The target is the bacterial endoribonuclease YbeY.

Target sequence: MTDGVEIQVENRSSLEVQPETVISLAEKVLGQLGVDRGELGVTFVDDREMRKLNREKMGKDRPTDVLAFPIDTGAGRTGDGEVPLLLGDIVISPEVAEAQAESEGTTFKEEMCLLLIHGILHIAGSDHEKDSGEMDQLQNRLFNQLCF

Starting minibinder sequence: SKKEREEMARKLRKKKLPLVVRAYKILKYGFKDPNDPKMVEAKEKLLKVIKLLKMVKISDIEEGIKKAEEISKILDEIEEILSQ

Folding the sequences together gives this model.
């Protein structure tokens, strides 16, 4: 039996991303959410690939910072099922994160951390837009606990 | 060699993401009428896709490639059913 979460990271973007940092943060966020098993993919893409994926998901051609593709959502977070969960995939644009850091006066690392937390909350959560107030509060709490 | 395995693993991960995206789109948007017999058939195929996706792992690259190909064919079938 495979125990714990499995985080697969790929960087297809031109910006530098350290996979070990991403894996460590994702494990901590999932742990705080009570998710103790399953498989998550995290892929960093350039702006062109992000726009293509966003069109396929949302039907719009505009830049976005993170997309989530949950598969086994919400069910059995702490279940003892014999089959590991496929949590889904998160896709992040480091170029958008860099632009947001410049605009907000924050750092690239801070914005990347926020995007990862945001994506994981959508993977582990149920409804993306209906919980925006509570999700924002949880996102901020996780950021303050884990990204400093 | 180790470099060759790492390159194959990278290629496998590149194949998996598009399959997850296709499965997500079917999950999210594919089943407008839950009692349509075509939807029942497509749902059963989608469950098989999800089971196979869980078997696409870098720990067994050759088997992962075979499963990715099988998944793609099943997704083609689902999409054809749903386009009718």

Every structure and outcome described here is a computed prediction, and none has been confirmed by experiment.

Q: What does K16T, in the binder's first helix, do to the starting design?

A: It is expected to reduce affinity. K16 forms a salt bridge with target E39, whereas the short, neutral threonine makes no lasting contact. Binder K57 also loses its salt bridge to E39, though it stays against that residue. Binder Y29 gains a hydrogen bond to the backbone of target G59, which apparently does not make up for the lost charge pairing.

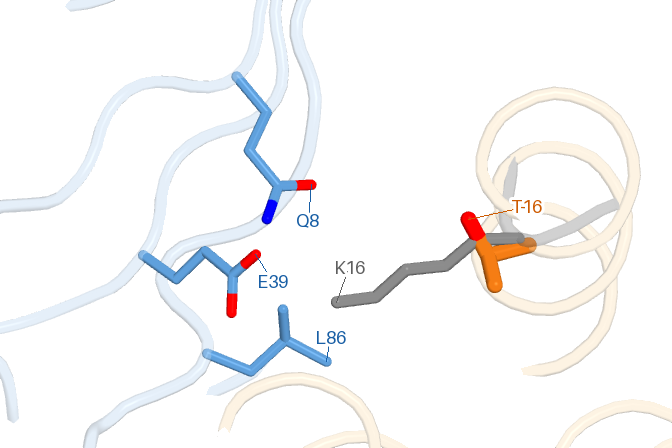
K16T is shown near target Q8, E39 and L86, with the old side chain in gray, the new one in orange and target residues in blue. These views use one predicted model apiece and draw its polar contacts as dashes; the text follows the consensus of the predictions, so the two can differ.

Q: How does the starting design respond to L17V, V21A and Y24R in helix 1, together with K54R in helix 2?

A: Predicted binding is greatly reduced, and the binder can no longer be placed reliably. Originally, L17 rests on target T43, D89 and V91, V21 on F69, and Y24 on K57, F69 and P70, while binder K54 pairs with target D72. Shrinking the aliphatic side chains and trading a ring for a charge probably weakens the packing, but no one substitution can be blamed.

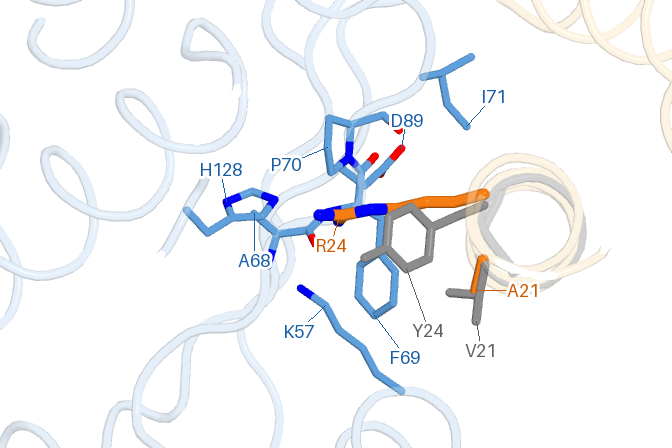
Y24R and V21A are overlaid on the earlier design's pose, near target K57, F69, P70 and I71.

Q: What follows from L27S in helix 1 and L53Q in helix 2?

A: The pair is computed to be strongly unfavorable, leaving the binding position uncertain. Binder L27 lies against target I71, and binder L53 against target L86. Serine and glutamine are polar, so they are likely to be poor partners for these hydrocarbon side chains.

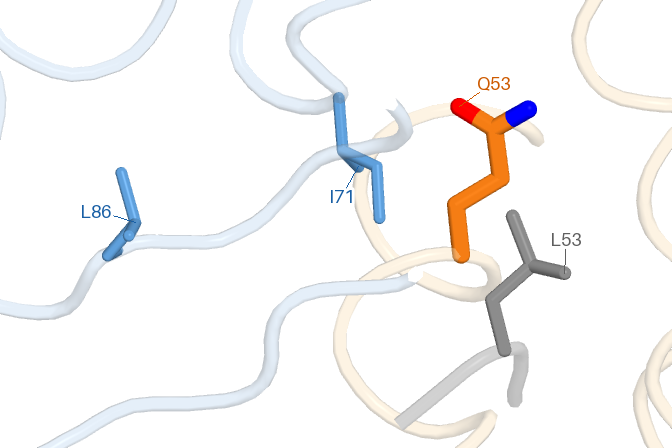
L53Q is shown with target I71 and L86.

Q: What is the effect of V21F and K25R, a turn apart in helix 1?

A: The variant is predicted to bind much more weakly, with no dependable docking arrangement. In the starting design, V21 meets target F69 and K25 only grazes target E56. Since K25R keeps its charge, crowding by the larger phenylalanine is a plausible cause, though it is not tested alone.

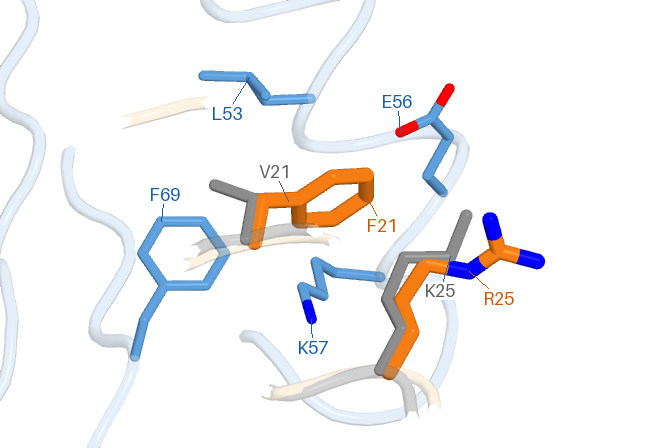
V21F and K25R are shown with target L53, E56, K57 and F69.

Q: How does the binder fare with L27F, I50M, K54I and K57N?

A: These substitutions are expected to reduce affinity sharply, and no reliable complex emerges. Binder L27 and I50 both contact target I71. In helix 2, K54 forms a salt bridge with target D72 and lies along V83, L85 and L86, while binder K57, in a loop, pairs with target E6 and E39. Neither isoleucine nor asparagine can make a salt bridge, which may explain much of the loss.

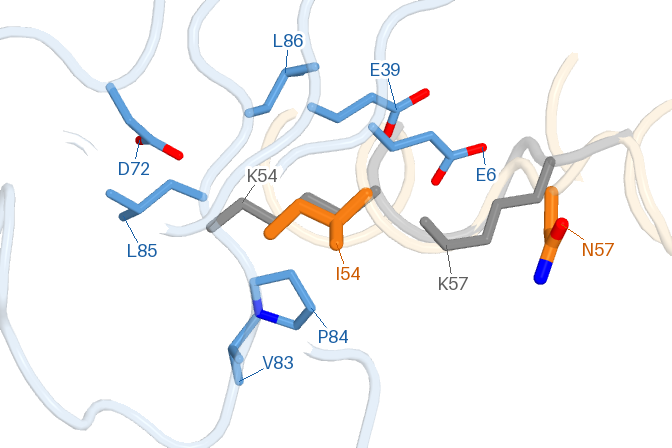
K54I and K57N are overlaid on the earlier design's pose, near target E6, E39, D72 and L86.

Q: What happens with L47V in helix 2 and S83K in helix 3?

A: Predicted binding is improved, and this variant becomes the running best. Neither position has a persistent target contact before or after, so the contacts do not explain the gain. An indirect effect on the binder's fold or overall charge is possible.

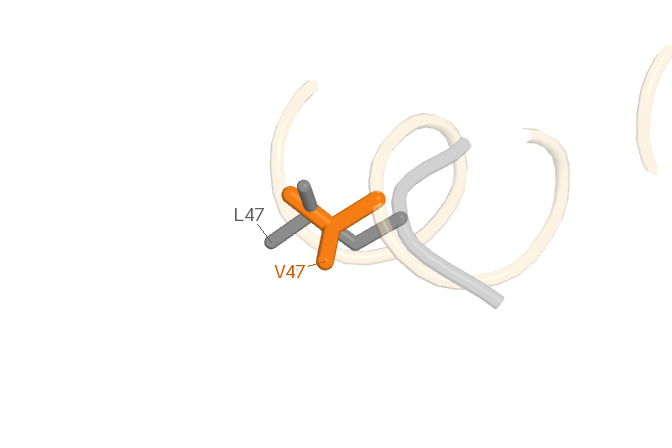
L47V is shown, with no target residue close enough to draw.

Q: What does P18S, in helix 1, do to the running best?

A: It is computed to be favorable and is carried forward with L47V and S83K. Neither proline nor serine holds a contact with the target here. Proline lacks the backbone NH used in helical hydrogen bonding, so replacing it may steady the stretch that presents binder K16, L17, V20 and V21.

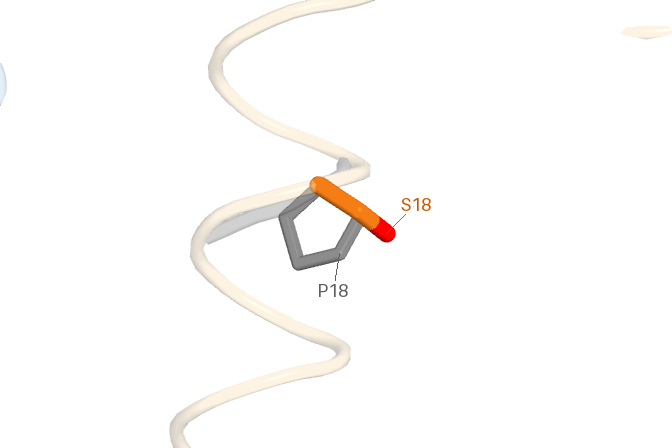
P18S is shown, with no target residue within drawing range.

Q: What comes of A9I and L27F, both in helix 1?

A: The variant is predicted to bind more weakly than the running best. Binder position 9 stays clear of the target, and F27 rests on target I71 just as leucine does. The ring may fit that spot less well, but the contacts alone do not account for the decline.

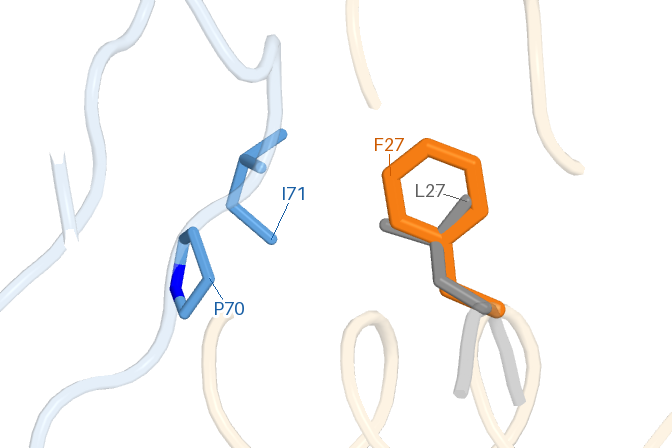
L27F is shown with target P70 and I71.

Q: What is the result of K14I and A23E in helix 1, with K51P and L53F in helix 2?

A: Predicted binding is reduced by a wide margin, and the binder's placement becomes unreliable. In the running best, K14 leans on target R12, A23 skims I71, binder L53 meets L86, and K51 has no regular partner. A charge beside nonpolar I71, a proline within a helix and extra bulk against L86 could each contribute.

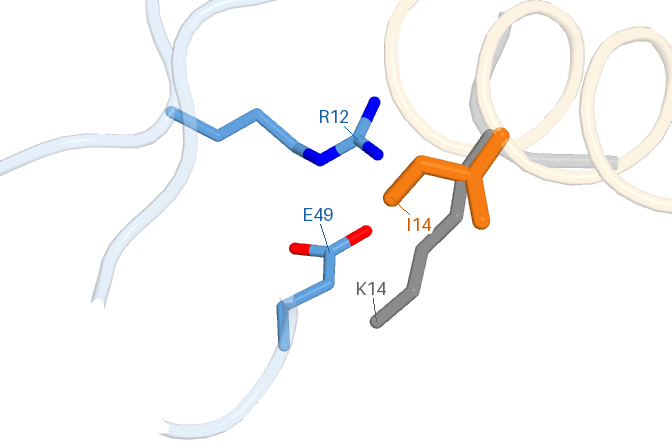
K14I is overlaid on the earlier design's pose, near target R12 and E49.

Q: How does K16N compare with the running best?

A: It is expected to reduce affinity greatly. Asparagine gives up the salt bridge to target E39 and finds no stable replacement, and binder K57 loses its salt bridges to target E6 and E39. Binder Y29 does gain a hydrogen bond to the backbone of target M58. Together with K16T, this suggests that a long, positive side chain at 16 both pairs with E39 and helps keep binder K57 in place.

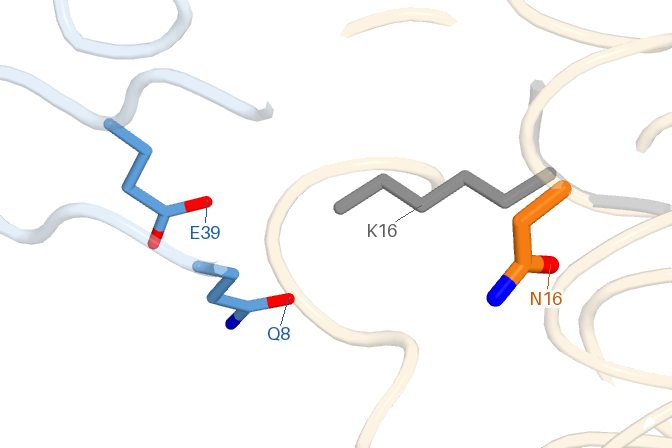
K16N is shown with target Q8 and E39.

Q: What do V21E, Y24R, L27Y and K54R do in combination?

A: They are computed to be highly unfavorable, with no well-defined binding mode. Binder V21, Y24 and L27 normally cover target F69, P70 and I71, a nonpolar stretch where charged newcomers would probably be costly. K54R keeps the positive charge facing target D72, but its own effect cannot be separated from the rest.

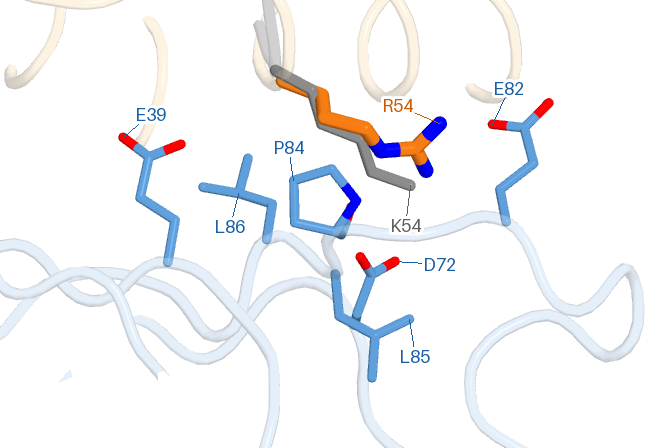
K54R is overlaid on the earlier design's pose, near target D72, P84, L85 and L86.

Q: What happens when K16F is paired with Y24K in helix 1?

A: The design is predicted to bind far more weakly, and its position on the target is uncertain. Phenylalanine cannot reproduce the salt bridge from binder K16 to target E39, and lysine lacks the flat face that Y24 lays on target F69 and P70. Each site seems to receive the chemistry that suits the other.

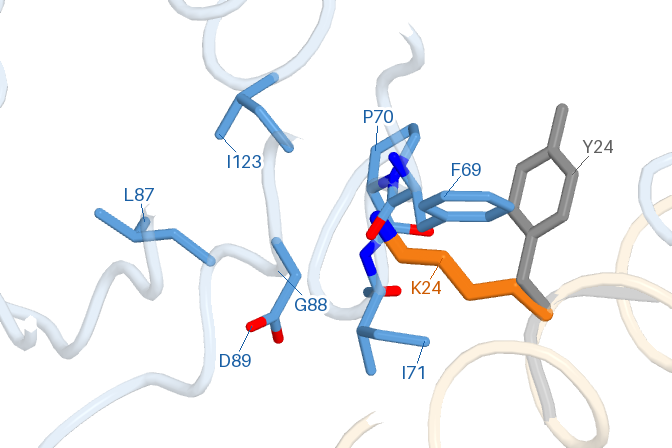
Y24K is overlaid on the earlier design's pose, near target F69, P70, I71 and D89.

Q: What is the outcome of K3E, A9I and K25F in helix 1, plus K67L in helix 3?

A: The set is expected to enhance affinity, and all of it joins the running best. Only position 25 touches the target, where lysine lies against E56 and M58 and phenylalanine against K57 and M58. The ring plausibly suits methionine and the hydrocarbon stem of target K57, while removing a like charge from beside that lysine. The gain comes even though binder Y24 loses contact with target K57 and Y29 loses its hydrogen bond to that residue's backbone. Credit belongs to the set, since no substitution is isolated.

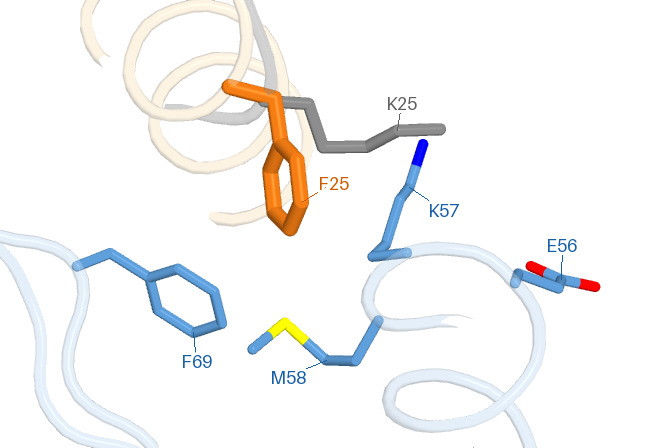
K25F is shown with target E56, K57, M58 and F69.

Q: What does Y24L, in helix 1, do to the running best?

A: Predicted binding is severely reduced, and no trustworthy placement remains. Binder Y24 sits on target F69 and P70, and both phenylalanine and proline associate well with aromatic rings. Leucine is nonpolar but shorter and branched, so this single substitution suggests that the site needs tyrosine's shape or reach, beyond simple hydrophobicity.

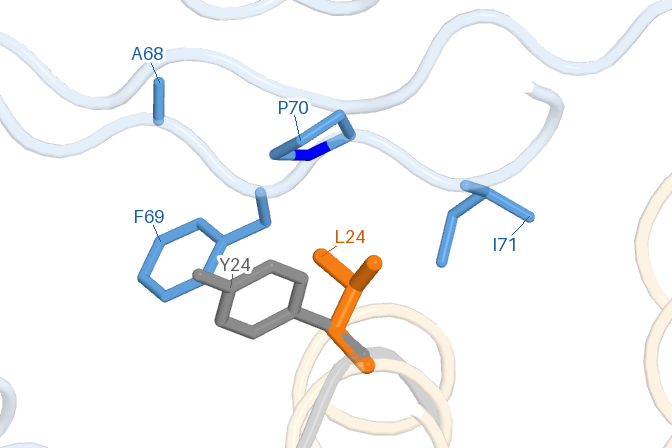
Y24L is overlaid on the earlier design's pose, near target A68, F69, P70 and I71.

Q: How does L27F behave on its own?

A: It is computed to be unfavorable. Binder L27 nestles against target I71, whereas F27 keeps no consistent contact in this variant. Phenylalanine does reach I71 in the earlier trial with A9I, where predicted binding is also reduced, so the likely issue is a poorer fit of the rigid ring.

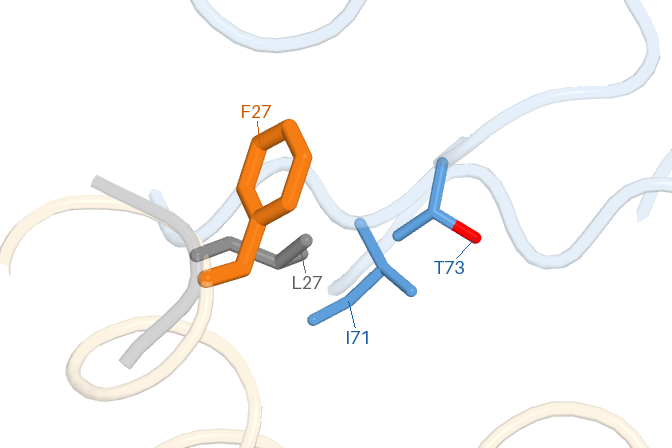
L27F is shown with target I71 and T73.

Q: What follows from V20I, V21A, R22W and F25E, all in helix 1?

A: The variant is predicted to bind much more weakly. I20 keeps valine's contacts with target I71 and D89, and W22 merely brushes target K57, where arginine has no partner. V21A retains target K57 and F69 but loses L53, and F25E retains K57 but loses M58. Binder L17 newly reaches target F69, and Y24 reaches M58. Thinner nonpolar packing from positions 21 and 25 may outweigh those additions.

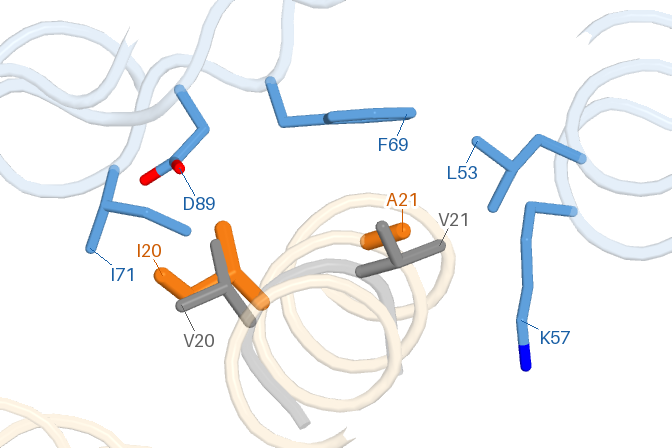
V20I and V21A are shown with target L53, K57, F69, I71 and D89.

Q: What is the effect of L19I together with L27F?

A: This pair is expected to reduce affinity. Binder position 19 has no lasting target contact with either side chain, while F27 leaves target I71 for A75. That small alanine is probably a poor replacement for isoleucine as a packing partner, consistent with the result for L27F alone.

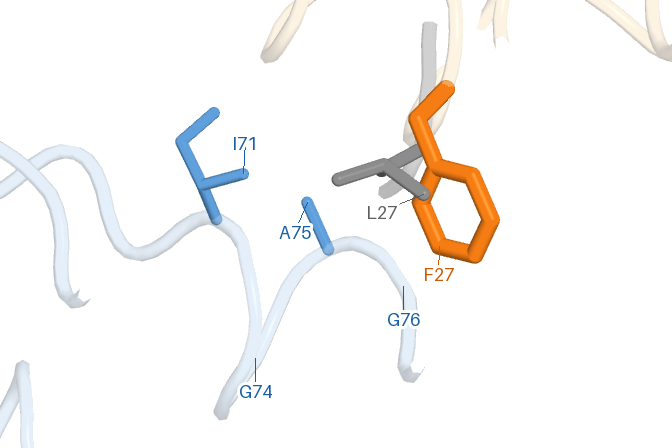
L27F is shown with target I71, G74, A75 and G76.

Q: What does F25H do in helix 1?

A: Predicted binding is reduced. Histidine stays against target K57 but loses M58. Elsewhere, binder K54 loses its hydrogen bond to the backbone of target P84 and its contact with L85. The smaller, more polar ring seems to cover this patch less well than phenylalanine and may let the binder shift.

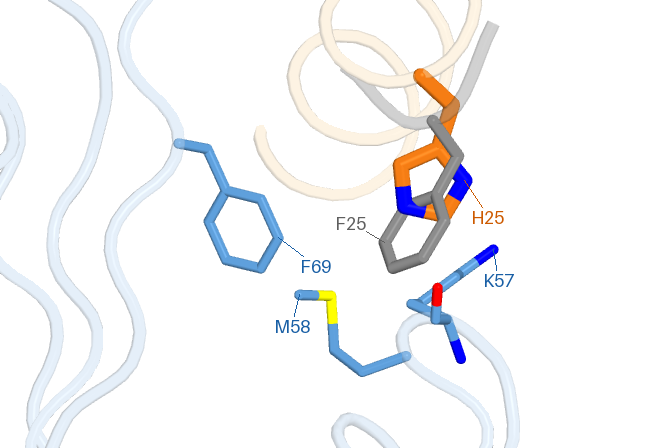
F25H is shown with target K57, M58 and F69.

Q: How does the running best respond to K48E in helix 2 and K83S in helix 3?

A: The pair is computed to be very unfavorable, and the binder has no reliable placement. Neither lysine maintains a target contact, so direct interactions do not explain the result. Both substitutions, including the return to the original S83, make the binder less positive, which might matter against a site with many acidic residues.

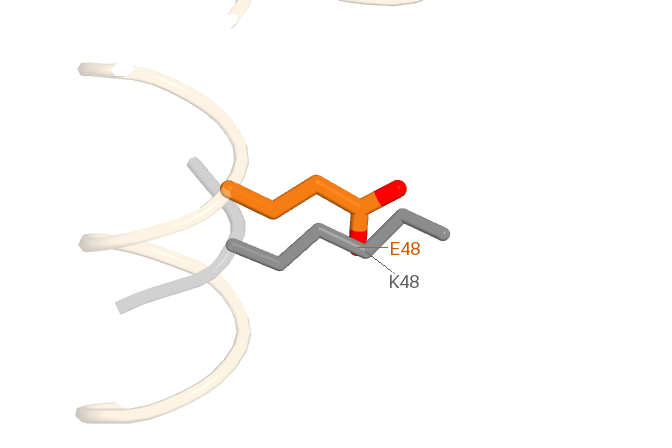
K48E is overlaid on the earlier design's pose, with no target residue close enough to draw.

The overall best design carries K3E, A9I, P18S, K25F, L47V, K67L and S83K. It is predicted to bind far more tightly than the starting design, and its interface is modelled with confidence.

Final sequence: SKEEREEMIRKLRKKKLSLVVRAYFILKYGFKDPNDPKMVEAKEKLVKVIKLLKMVKISDIEEGIKLAEEISKILDEIEEILKQ

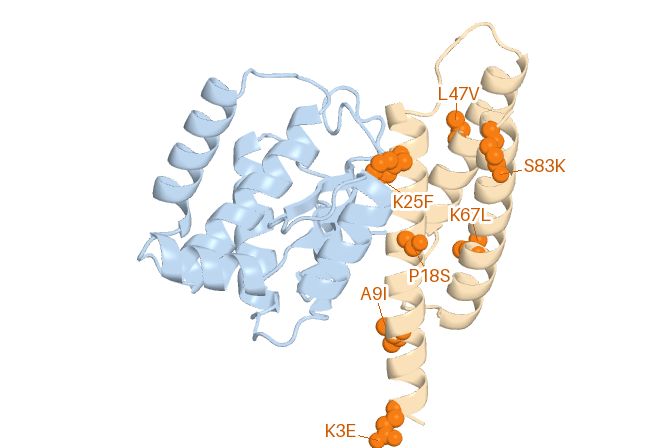
The final complex is shown with the target in pale blue, the binder in pale orange and the side chains that differ from the start as orange spheres.

Against YbeY, the predictions favor a closely fitted nonpolar surface supported by lysines. Binder helix 1 supplies most of the packing: L17 on target T43, D89 and V91, V20 on I71 and D89, and V21 on L53, K57 and F69. Single substitutions support tyrosine at 24 for target F69 and P70, phenylalanine at 25 for target K57 and M58, and leucine at 27 for target I71. From helix 2, the aliphatic I50 and L53 meet target I71 and L86.

The target's acidic residues call for long, positive side chains. Binder K16 pairs with E39, binder K57 with E6 and E39, and binder K54 with D72, while K54 also lies along target P84, L85 and L86 and hydrogen bonds to the P84 backbone. Of these lysines, only K16 is tested alone.

The predictions disfavor neutral residues at binder position 16, leucine at 24, histidine at 25, phenylalanine at 27 and proline at 18. Less directly, combined substitutions argue against putting polar or charged groups on the nonpolar surface, resizing V21, or making the binder less positive at 48 and 83.